# Minibinder substitutions against a Weeksellaceae rubredoxin-like domain-containing protein

Target sequence: MIEYNCRVCGFNIFPDEFWEDESPTYLICPCCGCESGNDDYKIDSIKQYRDIWISKGAKWFNPKEIPEDWHLEEQLEKIPTKFR

Starting binder sequence: NKLTKAEKAFLKAIKGIFRRMKNEDYQGALRIISLVRERNPDMPEENKRILDFLEIISSALLVEYAKREGISLQ

The two are predicted to dock like this:
Amino acid sequence: MIEYNCRVCGFNIFPDEFWEDESPTYLICPCCGCESGNDDYKIDSIKQYRDIWISKGAKWFNPKEIPEDWHLEEQLEKIPTKFR
Amino acid sequence: NKLTKAEKAFLKAIKGIFRRMKNEDYQGALRIISLVRERNPDMPEENKRILDFLEIISSALLVEYAKREGISLQ
Repeated sequence: MIEYNCRVCGFNIFPDEFWEDESPTYLICPCCGCESGNDDYKIDSIKQYRDIWISKGAKWFNPKEIPEDWHLEEQLEKIPTKFR
Repeated sequence: NKLTKAEKAFLKAIKGIFRRMKNEDYQGALRIISLVRERNPDMPEENKRILDFLEIISSALLVEYAKREGISLQ
């Protein structure tokens, strides 16, 4: 199973991968800054990271990568259900 | 010819470590090494030796980077 969506913020990193066959890639999400295999291994860690990130204004880790017309709530809908 | 799930997982970690080192993020490289050891205590001895080697290199490069940038490593 390949995971293209960040478990924290829902950012789609296709064609790169955050996880494959339950193994992390250790890529850093350009949106929330979550590291695959570090910050997103356990559900409690995922929720804590997300809450802190949102409380700080949901700022992009790499601001140059912000898509045109980006909306936080639309992206959060892309988070897989099991990680909400 | 075909890699196992465990071999593919280890290669993903190695790729992640090199990506950190390429970007001069040696603390990040050391963090990935620590995570792999914690999550895979029974990995093959050759994999442990590879991580030991990468740890030595990353630690030495971190010290050199800190000296160049004027950063305290506490």

All structures and effects on binding are computed estimates, with no experimental test behind them.

## R19W and R20Y

Against the starting design, the R19W/R20Y variant is predicted to lose heavily on affinity. In the starting binder's helix 1, R19 hydrogen-bonds to the backbone of target T25 and touches L27. Binder R20 hydrogen-bonds to the target's Y26 backbone, touches I28 and forms a salt bridge with E35. The aromatic replacements remove two positive charges facing an acidic target. The variant cannot be placed reliably, and both substitutions are dropped.

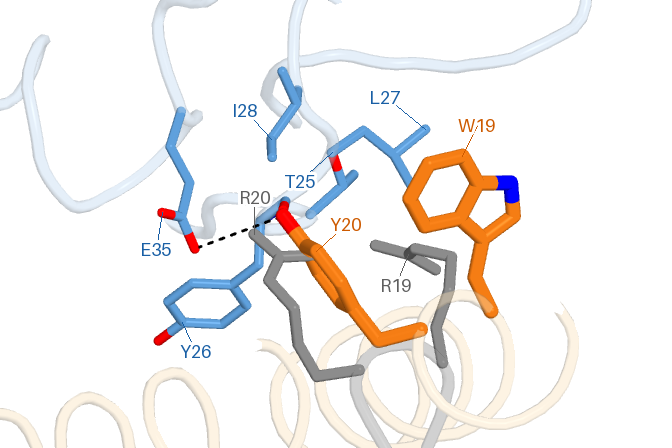
R19W and R20Y by target residues T25 to I28 and E35, with old side chains gray, new ones orange and the target's residues blue. Dashes in these pictures mark polar contacts in a single prediction; only those that persist from model to model count as bonds in the text.

## K12T, A13R, R19L and L35Y

Compared with the starting design, the binder carrying K12T, A13R, R19L and L35Y shows a large predicted loss of affinity. Threonine cannot keep binder K12's salt bridge to target E20, and leucine lacks R19's hydrogen-bonding group. Binder A13 and L35 both touch target Y26, so larger replacements may crowd that ring, though no dependable complex emerges to show it.

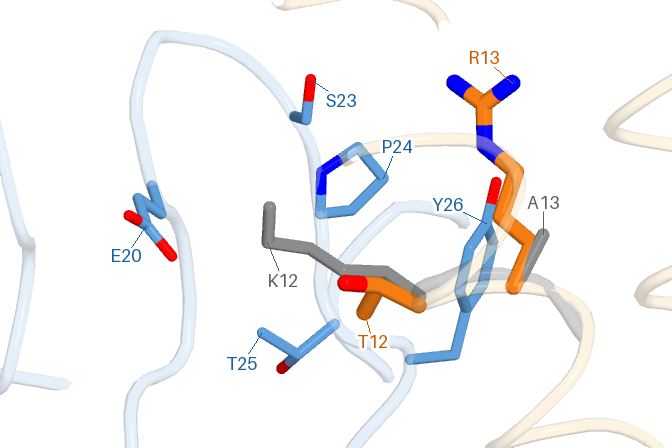
K12T and A13R, laid onto the earlier pose, near target E20, T25 and Y26.

## K12R, R19Q, R20V and R39Y

The K12R/R19Q/R20V/R39Y form is predicted to grip the target far less tightly. K12R preserves a positive charge, but the other substitutions remove three, including the binder's R20 salt bridge to target E35. In helix 2, tyrosine replaces the arginine lying against target Y41. The binding geometry becomes uncertain, and no single cause can be picked out.

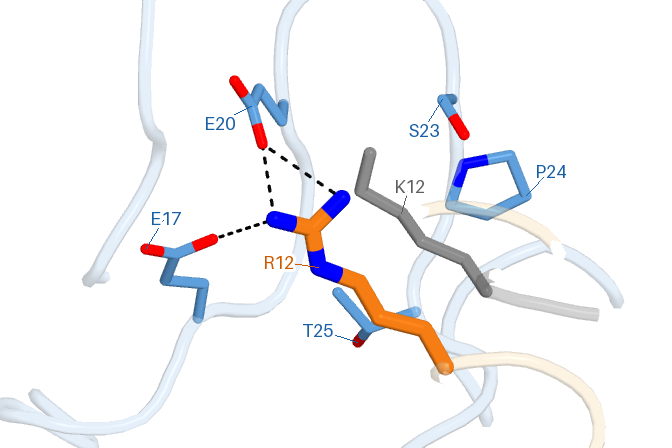
K12R near target E20, S23 and T25.

## K5P, K12L, I32V and S59E

If K5P, K12L, I32V and S59E are introduced, the predicted verdict is severe impairment. Originally, binder K5 touches target D21, K12 pairs with target E20 and I32 meets target Y26, while S59 in helix 3 has no lasting contact. Proline may disturb helix 1, and the added negative charge may suit this acidic target poorly. With no trustworthy pose, the four effects cannot be separated.

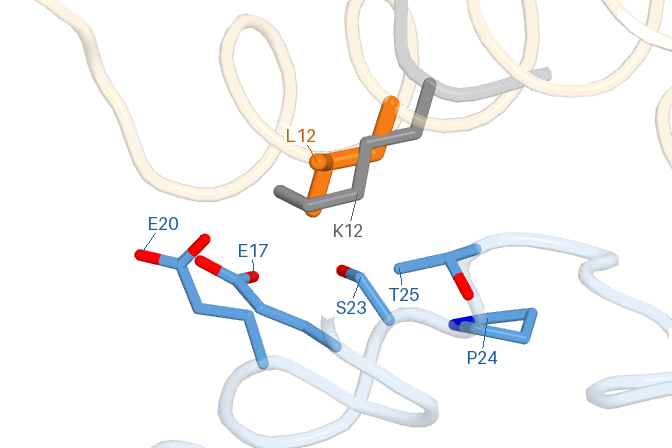
K12L near target E20, S23 and T25.

## R20E, R31K, L35F and V36I

Modeling says R20E, R31K, L35F and V36I greatly weaken the interface. Binder R20 and R31 both form salt bridges with target E35, so R20E puts a like charge beside it while R31K shortens the remaining partner. L35F and V36I add bulk against target Y26. Repulsion and crowding are both plausible, but the modeled complex is too uncertain to confirm either.

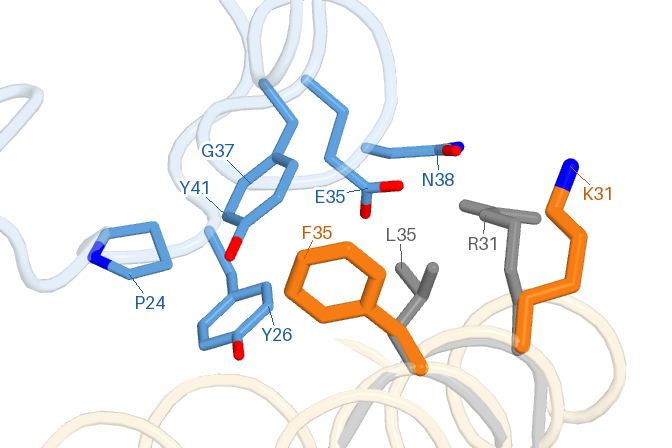
L35F and R31K, laid onto the earlier pose, near target Y26, E35 and N38.

## G16L and I32Y

Against the starting design, the G16L/I32Y variant is predicted to lose badly on affinity. Binder G16 only grazes target T25, and binder I32 rests against target Y26. Both replacements are much larger, and leucine may overfill the gap that glycine leaves beside the target's loop. The variant finds no convincing placement.

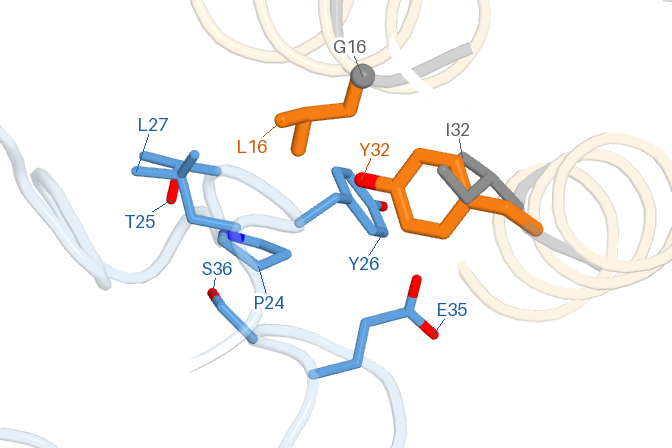
I32Y and G16L, laid onto the earlier pose, near target T25, Y26 and E35.

## R19E, R20Y, R31P and I32E

Relative to the starting design, the binder carrying R19E, R20Y, R31P and I32E shows a steep predicted loss of affinity, with no reliable pose. It gives up R19's hydrogen bond to target T25 and both arginines paired with target E35. It also puts proline in helix 2 and a charge where I32 meets target Y26, any of which could contribute.

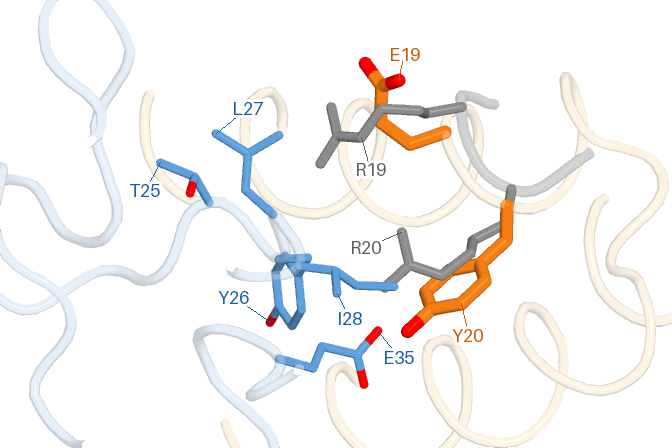
R19E and R20Y, laid onto the earlier pose, near target T25, L27, I28 and E35.

## L35F and R39A

The L35F/R39A form is predicted to hold the target much more loosely, and its position is unresolved. Binder L35 lies against target Y26 and N38, where a rigid ring may fit less well than leucine. Alanine at binder position 39 is probably too short to reach target Y41 as arginine does. The starting design remains the best design so far.

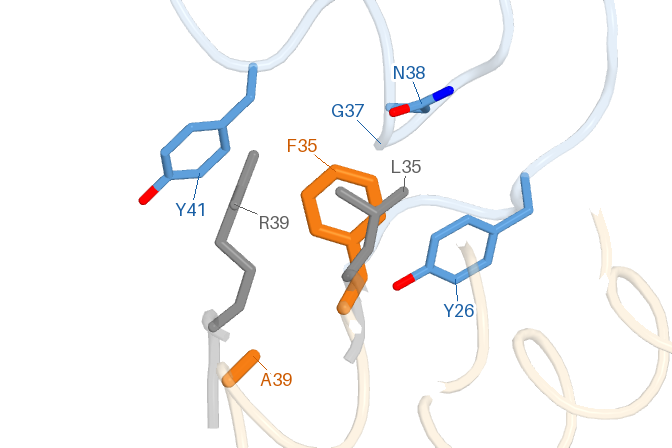
L35F and R39A near target Y26, N38 and Y41.

## K12L

If K12L is introduced alone, the predicted verdict is improvement. Binder K12 touches target E20 and T25 and forms a salt bridge with E20, whereas leucine touches E20 and S23. Binder K5 also trades its contact with target D21 for a salt bridge to E22.

An exposed salt bridge can be worth little, and leucine's nonpolar surface may suit this loop better. The earlier loss with K12L therefore probably involves its accompanying substitutions. K12L is carried forward.

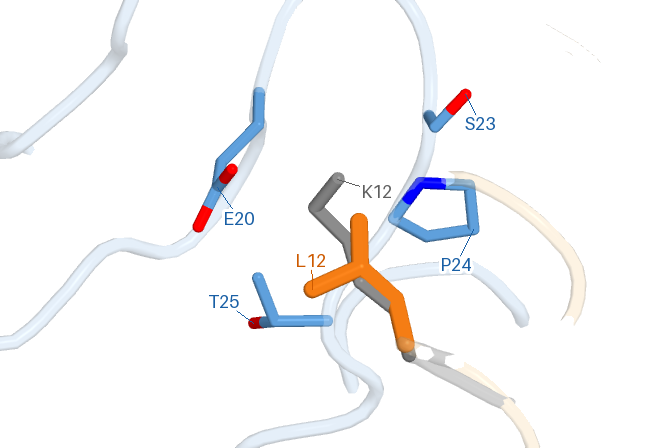
K12L near target E20, S23 and T25.

## G16A, E38M, R39H and S58I

Modeling says G16A, E38M, R39H and S58I strengthen the interface. Where glycine only brushes target T25, alanine's methyl reaches target Y26, and alanine generally stabilizes helices too. Binder H39 keeps the two interactions R39 has in the K12L design: a hydrogen bond to the target's G37 backbone and contact with Y41. Binder positions 38 and 58 make no lasting contact before or after.

Binder L35 and V36 gain contact with target Y26 as A13 loses it, and binder K8 meets target D21. A snugger fit around Y26 may explain the gain, but no substitution is isolated. All four are kept.

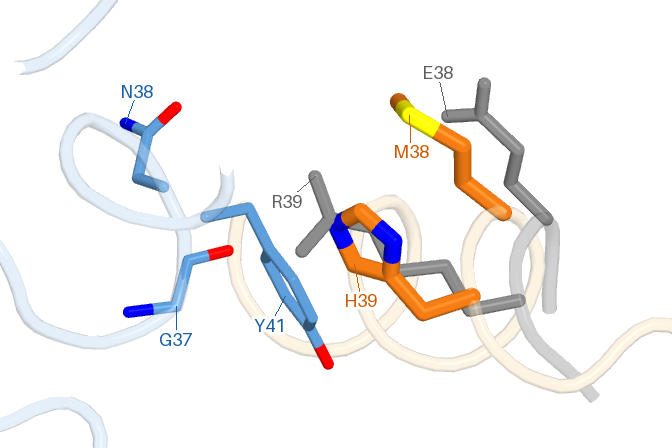
R39H and E38M near target G37, N38 and Y41.

## N23E

Against the best design so far, the N23E variant is predicted to tie on affinity. Neither residue at this helix 1 position engages the target consistently, which probably explains the tolerance. Binder K8 loses a contact with target D21 at no evident cost. N23E is not kept.

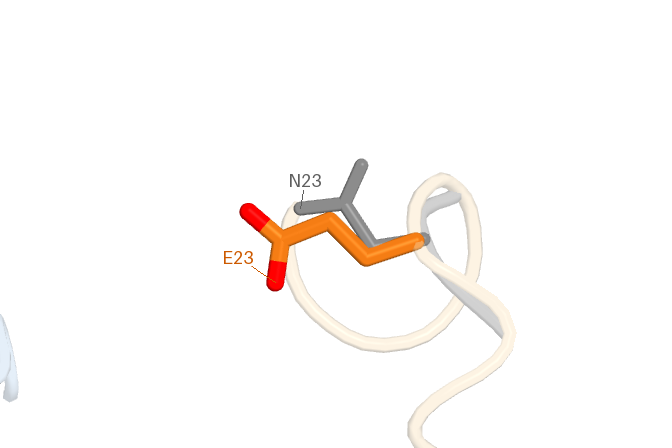
N23E, with no target residue close enough to be drawn.

## K5I, L12H, A16I and R31Q

In comparison to the best design so far, the binder carrying K5I, L12H, A16I and R31Q shows a large predicted loss of affinity and no credible pose. K5I and R31Q remove salt bridges to target E22 and E35. L12H places a polar ring by target S23, and isoleucine may be too bulky where binder A16 meets target Y26.

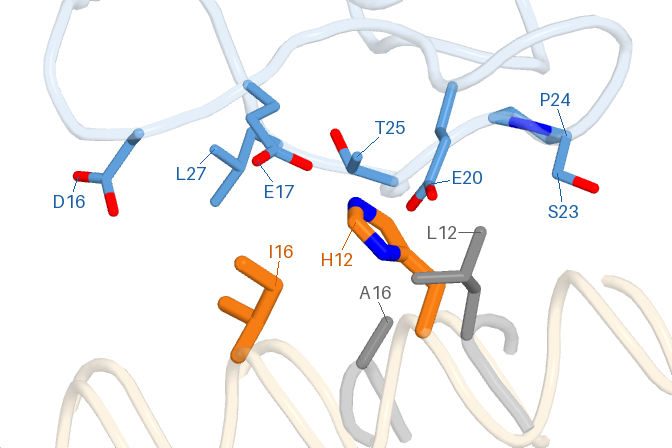
L12H and A16I near target E20, S23 and T25.

## I32F

The I32F form is predicted to grip the target about as tightly as the best design so far. Phenylalanine retains isoleucine's contact with target Y26 and also reaches E35 and N38. However, the binder shifts: its K5 leaves target E22 for salt bridges with E17 and E20, and its K8 loses a contact with E20. These gains and losses appear to cancel, and I32 stays.

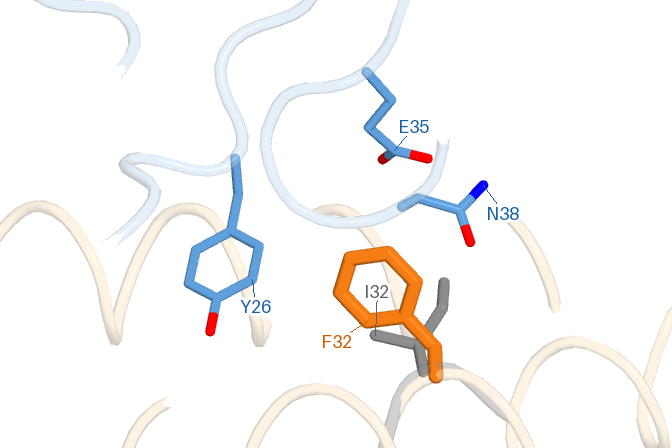
I32F near target Y26, E35 and N38, with the old binder laid onto the new pose.

## A13P and V36I

If A13P and V36I are introduced, the predicted verdict is major impairment. Proline makes fuller contact with target Y26 than alanine does, but binder position 36 loses contact with that ring. Binder R19 gives up its hydrogen bond to the target's T25 backbone and, along with binder K15, pairs with target D16. Proline may distort helix 1, although V36I could share the responsibility.

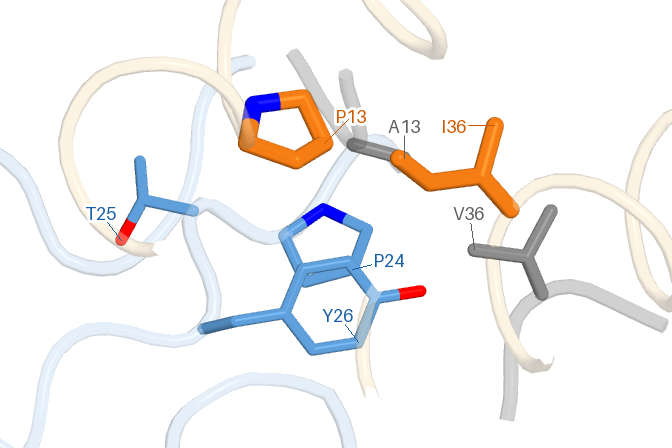
A13P and V36I near target P24, T25 and Y26.

## K8F, R31K, I32D and H39L

Modeling says K8F, R31K, I32D and H39L sharply weaken the interface, leaving no dependable pose. Phenylalanine cannot replace binder K8's salt bridges to target E20 and D21, nor leucine the hydrogen bond from H39 to target G37. R31K shortens the partner of target E35, while I32D puts a negative charge nearby, at a nonpolar contact with target Y26.

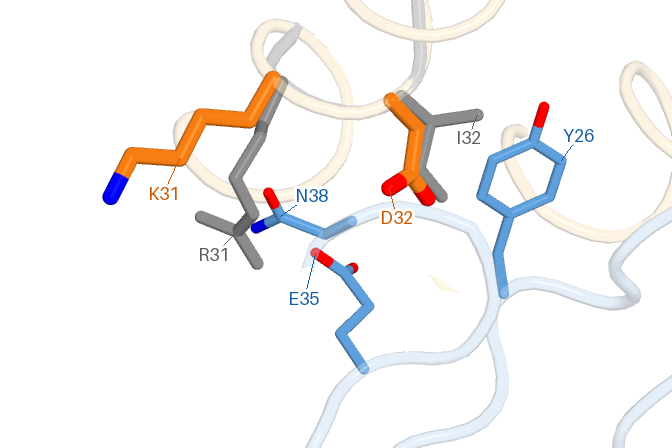
I32D and R31K, laid onto the earlier pose, near target Y26, E35 and N38.

## L12K, A16G, K22R and H39R

Against the best design so far, the L12K/A16G/K22R/H39R variant is predicted to lose on affinity. Three substitutions restore starting residues, and binder position 22 stays off the interface. Binder K12 regains its salt bridge to target E20, but G16 loses target Y26, R39 lacks the hydrogen bond to target G37, and K5 leaves target E22. The restored salt bridge apparently does not cover these losses.

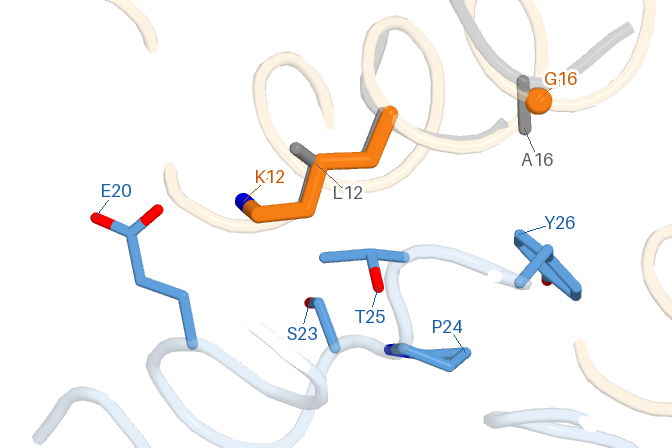
L12K and A16G near target E20, S23, T25 and Y26.

## R20Y and I32V

In comparison to the best design so far, the binder carrying R20Y and I32V shows a predicted gain in affinity. Tyrosine gives up arginine's hydrogen bond to the target's Y26 backbone, but still touches I28 and replaces the E35 salt bridge with a hydrogen bond. The smaller valine keeps its contact with target Y26, though binder V36 loses its own. Binder R31 now lies against target E35, and binder M38 reaches target Y41.

Tyrosine may suit a site that offers both a nonpolar neighbor and a carboxylate, but the credit belongs to the pair. Both substitutions appear earlier in losing combinations, so context matters. Both are carried forward.

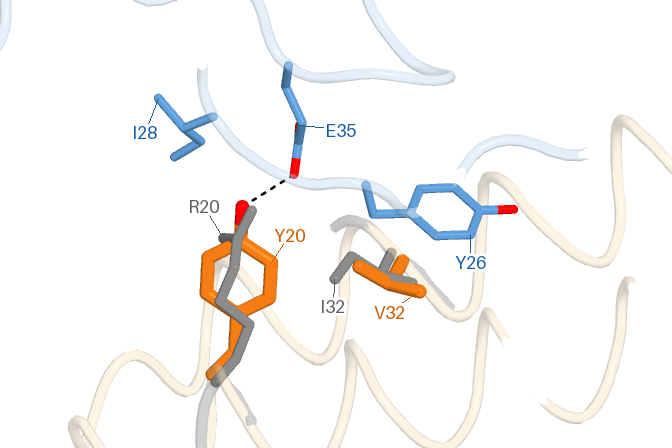
R20Y and I32V near target Y26, I28 and E35.

## A9K

The A9K form is predicted to grip the target far less tightly, with no reliable placement. Binder A9 in helix 1 only skims target S23. The result suggests that there is too little room here for lysine, even though its charge complements the target.

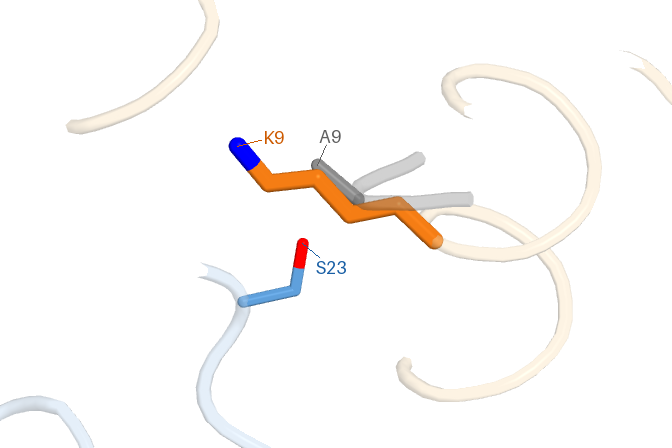
A9K beside target S23.

## R31K

If R31K is introduced, the predicted verdict is impairment. Lysine keeps the salt bridge to target E35 but loses arginine's close packing against it. Farther along helix 2, binder L35 and H39 let go of target G37, and M38 of target Y41. Arginine's longer, flat-ended side chain seems to help seat this helix, so R31 stays.

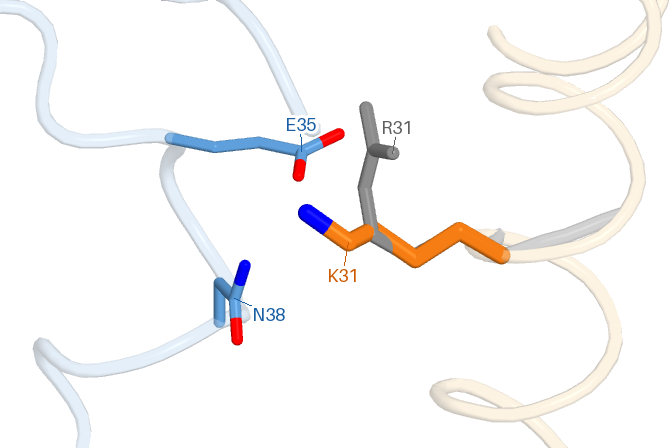
R31K near target E35 and N38.

## The resulting design

The best design overall carries K12L, G16A, R20Y, I32V, E38M, R39H and S58I. It is predicted to bind far better than the starting design, with a confidently modeled interface.

Final binder sequence: NKLTKAEKAFLLAIKAIFRYMKNEDYQGALRVISLVRMHNPDMPEENKRILDFLEIIISALLVEYAKREGISLQ

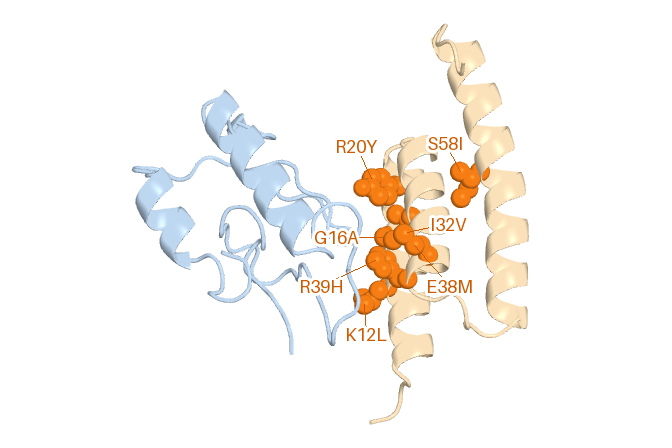
The final complex, with the target pale blue, the binder pale orange and side chains that differ from the start as orange spheres.

## What the target wants

The predictions favor compact nonpolar side chains around target Y26, supplied by binder A16, V32 and L35. Phenylalanine is tolerated at binder position 32 but brings no gain. Leucine is preferred to lysine at position 12, beside target S23.

Around this center, the models favor positive charges facing the target's acidic loops: binder K5 with target E22, K8 with E20 and D21, and R31 with E35, where arginine does better than lysine. Binder Y20 touches target I28 and hydrogen-bonds to E35. Binder R19 and H39 donate hydrogen bonds to the target backbone at T25 and G37, while binder M38 and H39 lie against target Y41.

The clearest changes to avoid are lysine at binder positions 9 and 31, each tried alone. Replacements for R19, bulky residues at 16, aromatics at 35, acids at 20 or 32 and prolines in the contacting helices all accompany large predicted losses, but only in combinations, so those cautions are less certain.